# Designing a nanobody against a hydroxymethyldihydropteridine pyrophosphokinase

The target was 2-amino-4-hydroxy-6-hydroxymethyldihydropteridine pyrophosphokinase from Betaproteobacteria.

Target sequence: MPAHLNTAWIGLGANLPSEAGHPADTLRAALQQLGTLPGITLQAASGLYDSAPVDSSGPWYCNQVVRAGTSLDAPALLAALQGIEQAFGRQRPYRNAPRTLDLDVLLFNDEVRTDTQLTLPHPRLHERLFVLMPLAEIDAALPVPGLGTVAALLERLQATAHGQDCRRMAG

Starting nanobody, numbered sequentially along the chain: QVQLQESGGGLVQAGGSLRLSCKASGITINNFLMTWYRQAPGKERELVALIFGDLTAGTVDSVKGRFTISRDNVQNTVYLEMNNLKPEDTAVYYCNAYDFITLENYWGQGTQVTVSS

Predicted structure:
């Protein structure tokens, strides 16, 4: 039995077309590729969510959260995710340029990291419906270090969030 | 033609150190997920460490704190620095390059590491 299998929660988002098609098609393609990477096993996936841009103008996002088992440590997982982002034609011609695909490590086991390269729990996890809603769909009882359970965080955000619009897509 | 050539293996006593190299030709390593695997006799090949881009690298938990992966883009070479070696680290070590676009894997022929007690 693997004695050291880690658990990671990964956020996926897209709001621009890609070679895979519309944003939902981009997420489906990214999820397939994530499942083929060495040392990564997909365990659960939320449905897809439409969300309005929070801090920018532009098209709505398609969002999803997945839980993965992995033998990788958190920096190694991030490296693999960055490779997938780059394959979907992600270019950074200037800071904060739009991306075809965003992959974020939201949580890794119960780790707390303050590195600028990789901060865990993800620093805005508790502030975004498009993270908490899909995360709660798959792991509502999950404790988030320093913040409480996913369910409690979602309830608090829903009670206080104005201007966020996020809905689970049909199907 | 893509080629990966591992070197730097050998016999070392427990507690010792080795540095493995993986020289690549036919690809530019910074565009690939570069990975070290190992296979002990009678066991399945297992992941050890990986690196993508300039700053993002990591290992599996079993070698964390003892092994470090790095690369030199000028020499087109990936390294695995192995410290505090243990007999259970005895294996053939393989370099792998994974292309995220074509989904192809390229493998080296391996280098033997033997750790005596």
């Amino acid at each position: 039995m693997p004695a050291h299998l880690n658990t990671a929660w990964i956020g996926l988002g897209a709001n621009l077309p890609s070679e895979a098609g519309h944003p939902a098609d981009t997420l489906r393609a990214a999820l397939q590729q994530l499942g083929t990477l060495p040392g990564i096993t997909l365990q659960a996936a939320s449905g897809l969510y439409d969300s309005a841009p929070v801090d920018s103008s532009g098209p709505w996002y398609c969002n999803q959260v997945v839980r993965a088992g992995t033998s990788l440590d958190a920096p190694a997982l991030l490296a693999a995710l960055q490779g997938i982002e780059q394959a979907f034609g992600r270019q950074r011609p200037y800071r904060n340029a739009p991306r075809t695909l965003d992959l974020d490590v939201l949580l890794f086991n119960d780790e707390v990291r303050t590195d600028t390269q990789l901060t865990l729990p993800h620093p805005r996890l508790h502030e975004r419906l498009f993270v908490l809603m899909p995360l709660a769909e798959i792991d509502a009882a999950l404790p988030v270090p320093g913040l409480g359970t996913v369910a409690a965080l979602l309830e608090r955000l829903q009670a206080t969030a104005h201007g966020q619009d996020c809905r689970r897509m049909a199907g | 033609q893509v080629q990966l050539q591992e070197s730097g293996g050998g016999l070392v006593q427990a507690g010792g150190s080795l540095r493995l190299s993986c020289k690549a030709s036919g690809i530019t390593i910074n565009n690939f997920l570069m990975t070290w695997y190992r296979q002990a006799p009678g066991k399945e090949r297992e992941l050890v460490a990986l690196i993508f881009g300039d700053l993002t690298a990591g290992t599996v938990d079993s070698v964390k704190g003892r092994f470090t992966i790095s690369r030199d883009n000028v020499q087109n070479t990936v390294y695995l620095e192995m410290n505090n070696l243990k007999p259970e680290d005895t294996a053939v070590y393989y370099c792998n390059a994974y292309d995220f676009i074509t989904l192809e894997n390229y493998w080296g022929q391996g280098t033997q590491v033997t750790v005596s007690s």

Nothing was measured in a lab: all structures and effects on binding are a model's predictions.

## The CDR loops and the target's helical face

The first design made the substitution Y98→T in CDR3 and was a far poorer predicted binder than its parent, the starting nanobody. The tyrosine had rested against target L37, and with threonine the model could not place the nanobody reliably. Threonine keeps a hydroxyl but lacks the ring and its reach, which may have left that hydrophobic spot uncovered. Y98 stayed.

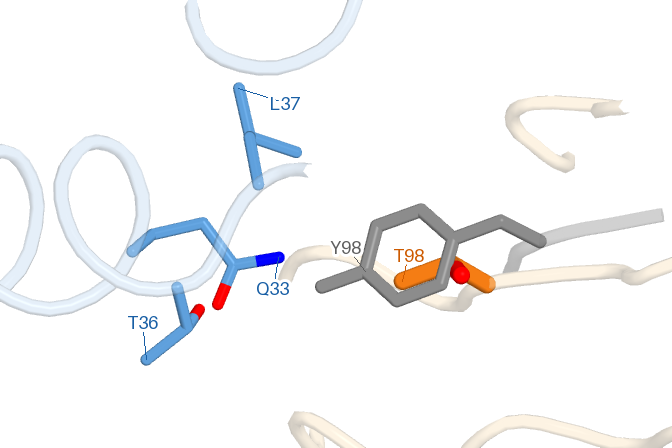
Y98→T near target Q33, T36 and L37, with the old side chain in gray, the new one in orange and target residues in blue. Dashes in these pictures mark polar contacts in a single prediction; a bond that most other predictions lack is treated as absent in the text.

With T56→I in CDR2, computed binding went down. Both side chains nestled against target L78, A79 and Q82, but the threonine had also hydrogen-bonded to target Q82 and Q117. Isoleucine has a similar branched shape and no hydroxyl, so the missing polar interactions were the likely cost. The parent kept its threonine.

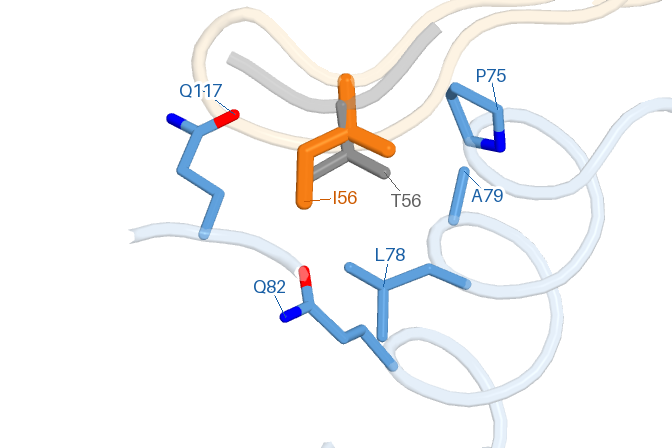
T56→I among target P75, L78, A79, Q82 and Q117.

N31→V, in CDR1, was predicted to be harmless but no help. Asparagine and valine each only grazed target Q86, so exchanging a polar side chain for a hydrophobic one had little to disturb. The substitution was not kept.

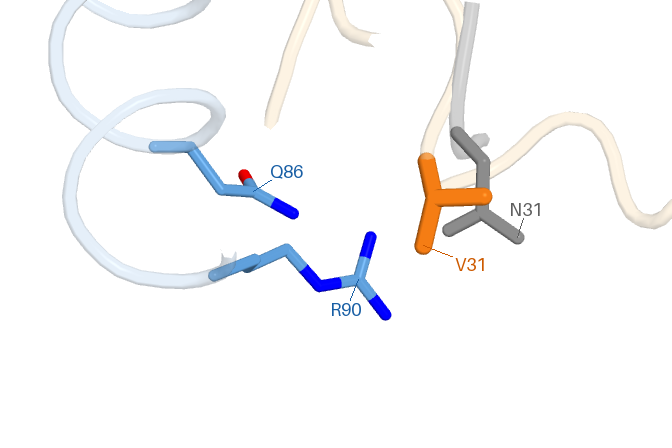
N31→V beside target Q86 and R90.

Back in CDR3, F100→L was computed to be favorable. Like phenylalanine, leucine lay against target G83 and I84 and made a backbone hydrogen bond to target Q33. The differences appeared nearby: binder L33 gained contact with target P38, and binder Y98 traded its packing on target L37 for a hydrogen bond to target T36. The smaller, more flexible leucine may have let its neighbors settle into a better fit. This design became the parent.

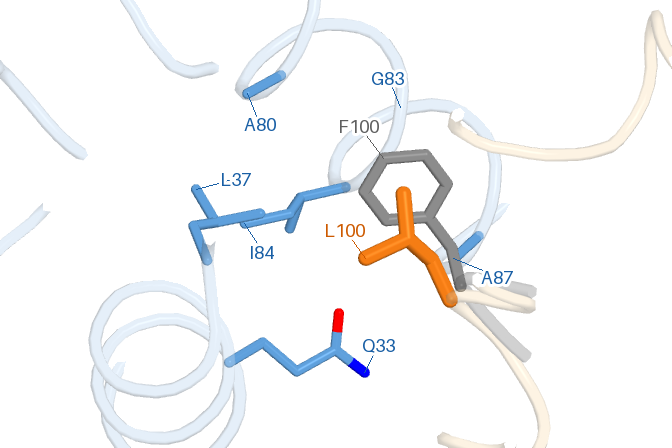
F100→L with target Q33, L37, A80, G83, I84 and A87.

Pairing A57→L in CDR2 with L100→Y was predicted to be very harmful, and no dependable complex emerged. Binder A57 had only brushed target P75, A76 and A79, while L100 had sat against the helix carrying target G83 and I84. Both replacements added bulk, and tyrosine also brought a hydroxyl to a largely nonpolar patch. Either could have been responsible, and neither was kept.

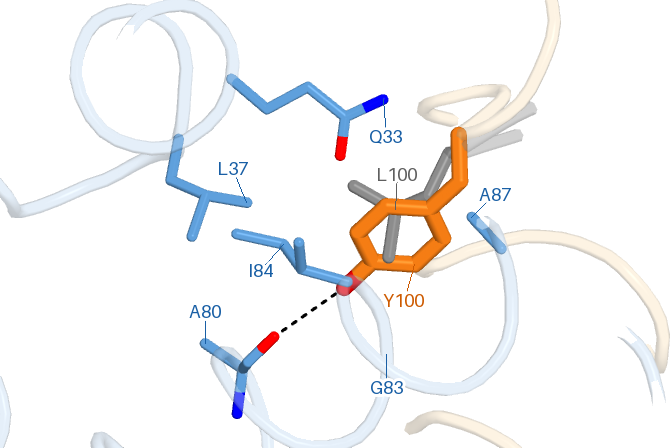
L100→Y, one of the paired substitutions, near target Q33, L37, G83 and I84.

## CDR2 and its partners across the interface

Computed binding fell steeply with G58→R in CDR2. The glycine had lain lightly against target D73, P75 and A76, and the arginine design had no trustworthy binding mode. An arginine might seem a natural partner for that aspartate, but glycine's slight contact may have reflected a lack of room for any side chain. G58 remained.

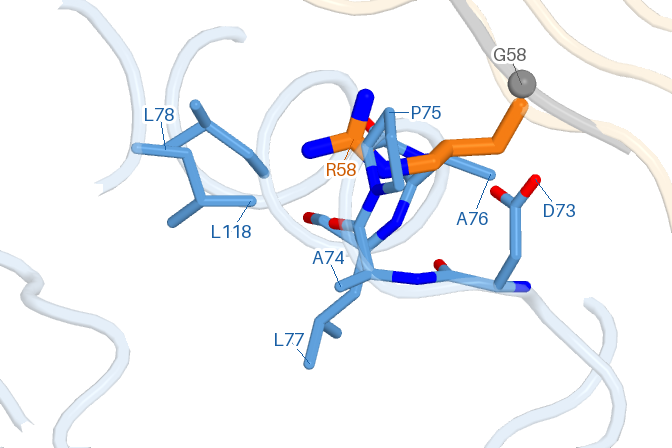
G58→R laid onto the parent's pose, near target D73, P75, A76 and L78.

The next design combined A57→M with Y98→H and was a much poorer predicted binder. Its placement on the target was uncertain. Methionine put a long side chain where alanine had skimmed target P75, A76 and A79, and histidine may have been too short to reproduce tyrosine's hydrogen bond to target T36. The two effects could not be separated, and both substitutions were dropped.

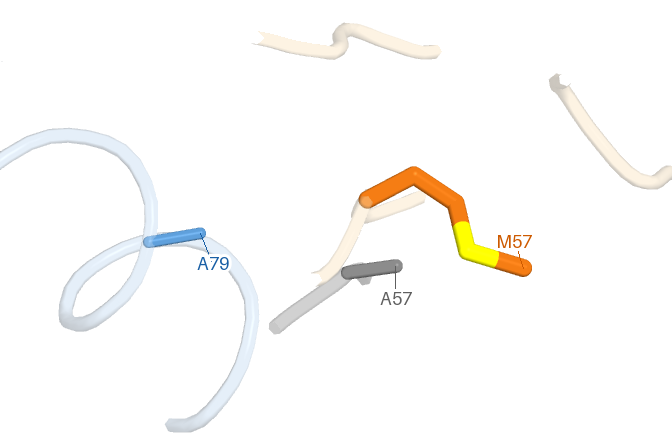
A57→M, one half of the pair, next to target A79.

G58→N together with Y98→F was computed to be strongly unfavorable, again leaving the complex ill defined. Phenylalanine kept the ring at binder position 98 but lacked the hydroxyl, the likely partner of target T36. Asparagine added a side chain where glycine had approached target D73, P75 and A76. This design did not show which mattered more, and the parent was unchanged.

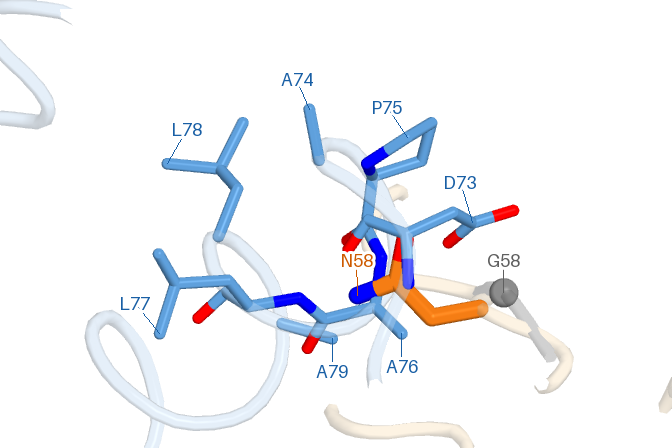
G58→N laid onto the parent's pose, beside target D73, P75, A76 and A79.

On its own, G58→W sent computed binding far down. The model found no convincing way to seat the nanobody with a tryptophan facing target D73, P75 and A76. That a charged side chain and an aromatic one had each fared so badly suggested a need for glycine's small size or backbone freedom, so it stayed.

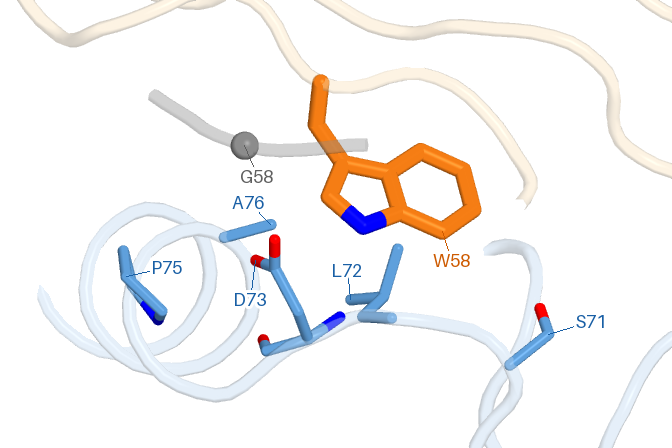
G58→W near target S71, L72, D73, P75 and A76.

Two CDR2 substitutions, F52→K and L55→N, were jointly predicted to be very harmful and gave no reliable arrangement of the two proteins. Binder F52 had spread across target A79, Q82, G83 and Q86, whereas L55 had only marginal contact with target Q117 in this parent. Putting a charge in place of a flat ring on that helix seemed the likelier problem, but neither substitution was tested alone. Both were discarded.

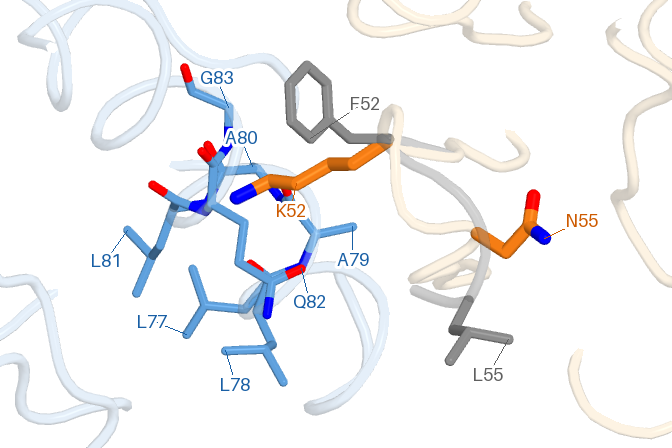
F52→K and L55→N laid onto the parent's pose, with target residues including A79, Q82 and G83.

A design carrying L33→M in CDR1 and Y98→H in CDR3 was a far poorer predicted binder, with no well-defined complex. In the parent, binder L33 had touched target P38 and A80, and Y98 had hydrogen-bonded to target T36. Histidine at position 98 had now appeared in two such designs, which cast suspicion on it without clearing methionine. Neither was carried forward.

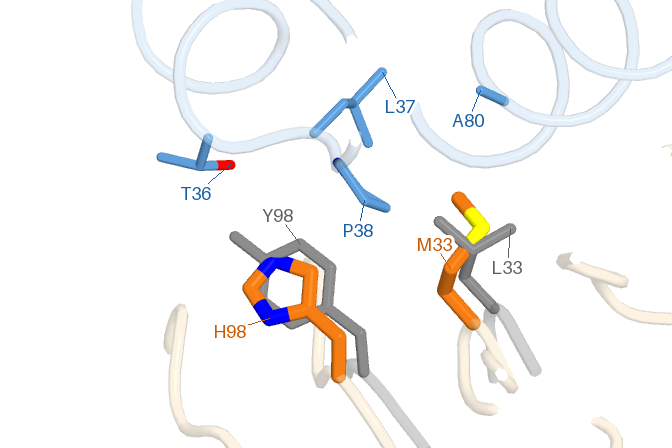
L33→M and Y98→H with target T36, L37, P38 and A80.

T59→M, in CDR2, was computed to be highly unfavorable. The main-chain pairing with target D73 survived, but further backbone hydrogen bonding to that residue disappeared. Binder K64 gained a salt bridge with the same aspartate, which evidently did not compensate. Short, branched threonine may have held the backbone in a better position, although these contacts only partly explained so large a drop. T59 was retained.

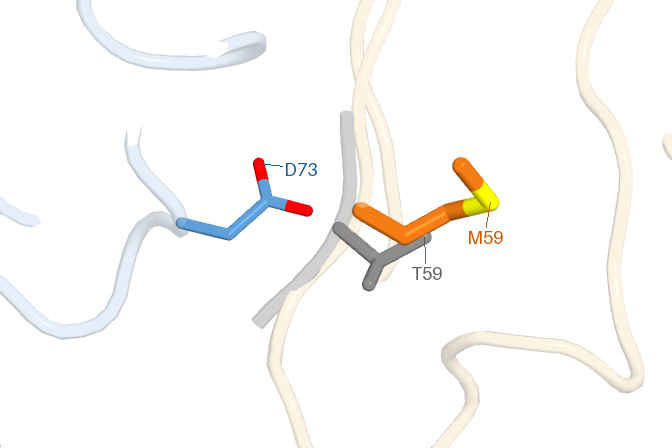
T59→M beside target D73.

## CDR3 at position 100

Computed binding dropped sharply with L100→I. Isoleucine still met target G83 and I84, and neighboring binder I101 gained contact with target R90, but the backbone hydrogen bond to target Q33 was gone. Isoleucine branches closer to the main chain than leucine or phenylalanine does, and may have nudged the loop out of position. The parent kept leucine.

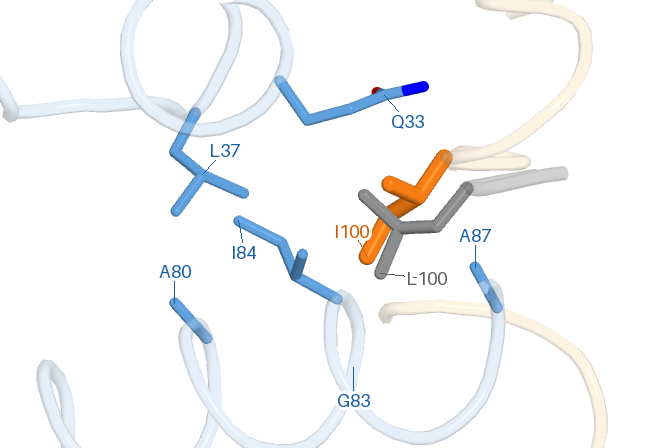
L100→I near target Q33, L37, G83, I84 and A87.

L100→H was predicted to be very harmful too. Leucine had packed against target G83 and I84 with its backbone bonded to target Q33, while the histidine design could not be positioned with any certainty. Phenylalanine had been accommodated here, so a ring alone was unlikely to be the trouble. Histidine's polarity probably suited this hydrophobic patch poorly, and it was not kept.

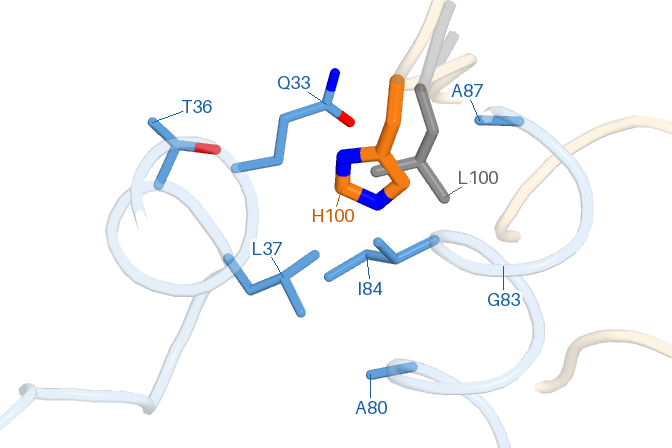
L100→H with target Q33, T36, L37, G83 and I84.

## CDR1 and the flanks of CDR2

Combining I29→L in CDR1 with L55→H in CDR2 produced a better predicted binder. Neither residue at position 29 had a lasting contact with the target. Where L55 had hardly reached target Q117, H55 made a backbone hydrogen bond to it, an interaction also seen in the starting design. Binder N31 and I101 both gained packing against target R90.

These gains looked more like adjustments of the loops than direct work by the new side chains, and the credit could not be assigned to either substitution. The design became the new parent.

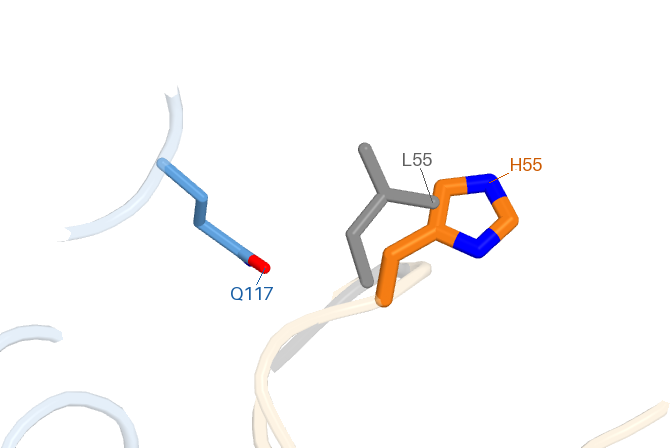
L55→H, one of the two substitutions, beside target Q117.

N30→D with F32→Y, both in CDR1, left computed binding about where it was. Position 30 hydrogen-bonded to target Q86 through its backbone, which aspartate did as readily as asparagine. Neither aromatic residue at position 32 engaged the target consistently. Binder N31 lost its packing on target R90 at no evident net cost, and the pair was not adopted.

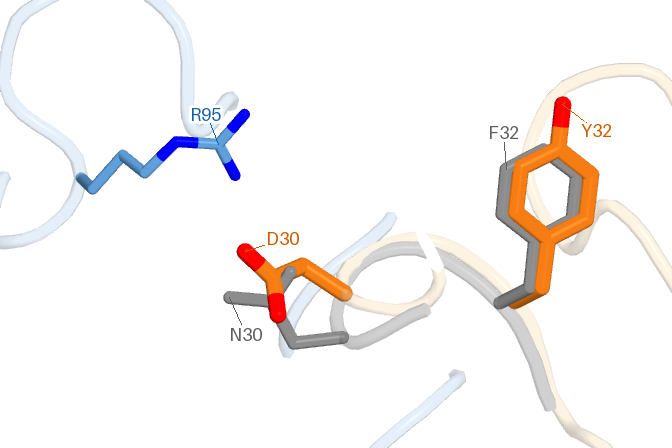
N30→D and F32→Y, with target R95 nearby.

In CDR2, L50→I was predicted to be neutral. Leucine had touched target L72 and A76, and isoleucine kept only the contact with L72. Unlike position 100, this site accepted either isomer, perhaps because hydrophobic cover of L72 was what mattered most. With nothing gained, leucine stayed.

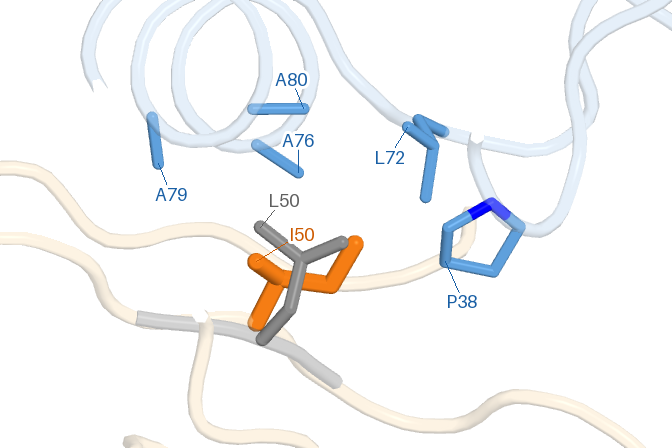
L50→I among target P38, L72, A76, A79 and A80.

F32→Y alone made essentially no difference to computed binding. Neither ring held a persistent contact with the target, so the added hydroxyl apparently had nothing there to pair with or disrupt. The parent kept F32.

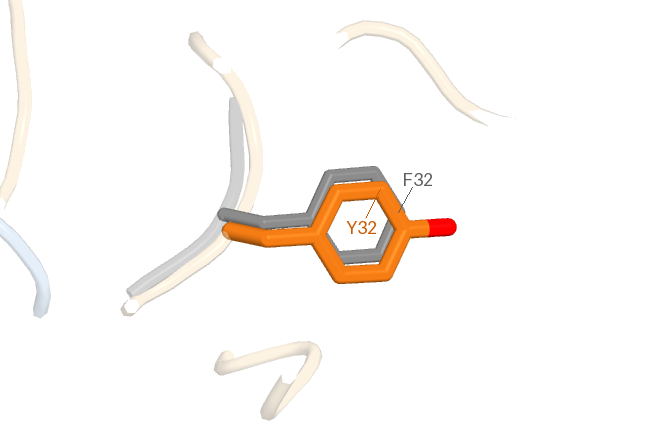
F32→Y, with no target residue close enough to be drawn.

## The whole interface

The best design overall carried I29→L, L55→H and F100→L. It was a far better predicted binder than the starting nanobody, and its interface was modelled with confidence.

Final sequence: QVQLQESGGGLVQAGGSLRLSCKASGITLNNFLMTWYRQAPGKERELVALIFGDHTAGTVDSVKGRFTISRDNVQNTVYLEMNNLKPEDTAVYYCNAYDLITLENYWGQGTQVTVSS

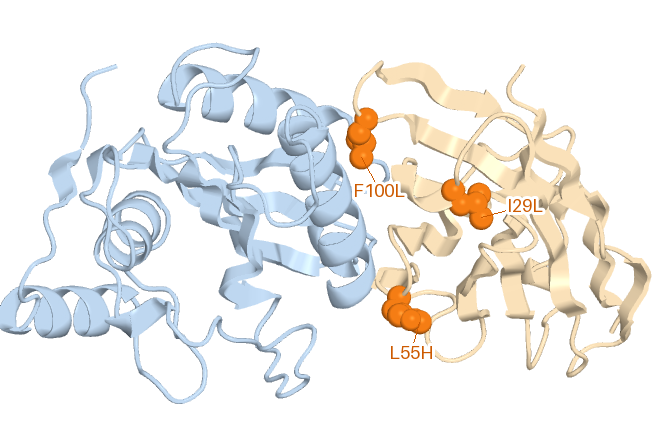
The final complex, with the target in pale blue, the nanobody in pale orange and the side chains that differ from the start as orange spheres.

## What this target wants

The predictions favor closely fitted hydrophobic side chains along the target helix running from P75 to R90. Binder F52 covered target A79, Q82, G83 and Q86, and binder I101 lay against target A87 and R90. At binder position 100, near target G83, leucine was preferred to phenylalanine, while isoleucine and histidine were strongly disfavored. Beside the helix, binder L33, L47 and L50 covered the patch formed by target P38, L72, A76 and A80.

Around that packing, the predictions favor preserving hydrogen bonds. That means threonine at binder position 56 for target Q82 and Q117, threonine at 59 with its backbone against target D73, and tyrosine at 98 for target T36. The backbones of binder N30, H55 and L100 bonded to target Q86, Q117 and Q33, respectively, and binder N31 bonded to target R90. L29 and H55 were favored as a pair, so they are best kept together.

The predictions argue against replacing binder G58 or Y98, or putting a hydrophobic side chain in place of T56 or T59. Extra bulk at position 57 and a charge at 52 are also suspect, though both were tested only alongside other substitutions. Binder positions 30, 31, 32 and 50 tolerated the changes tried there, but none of those changes improved computed binding.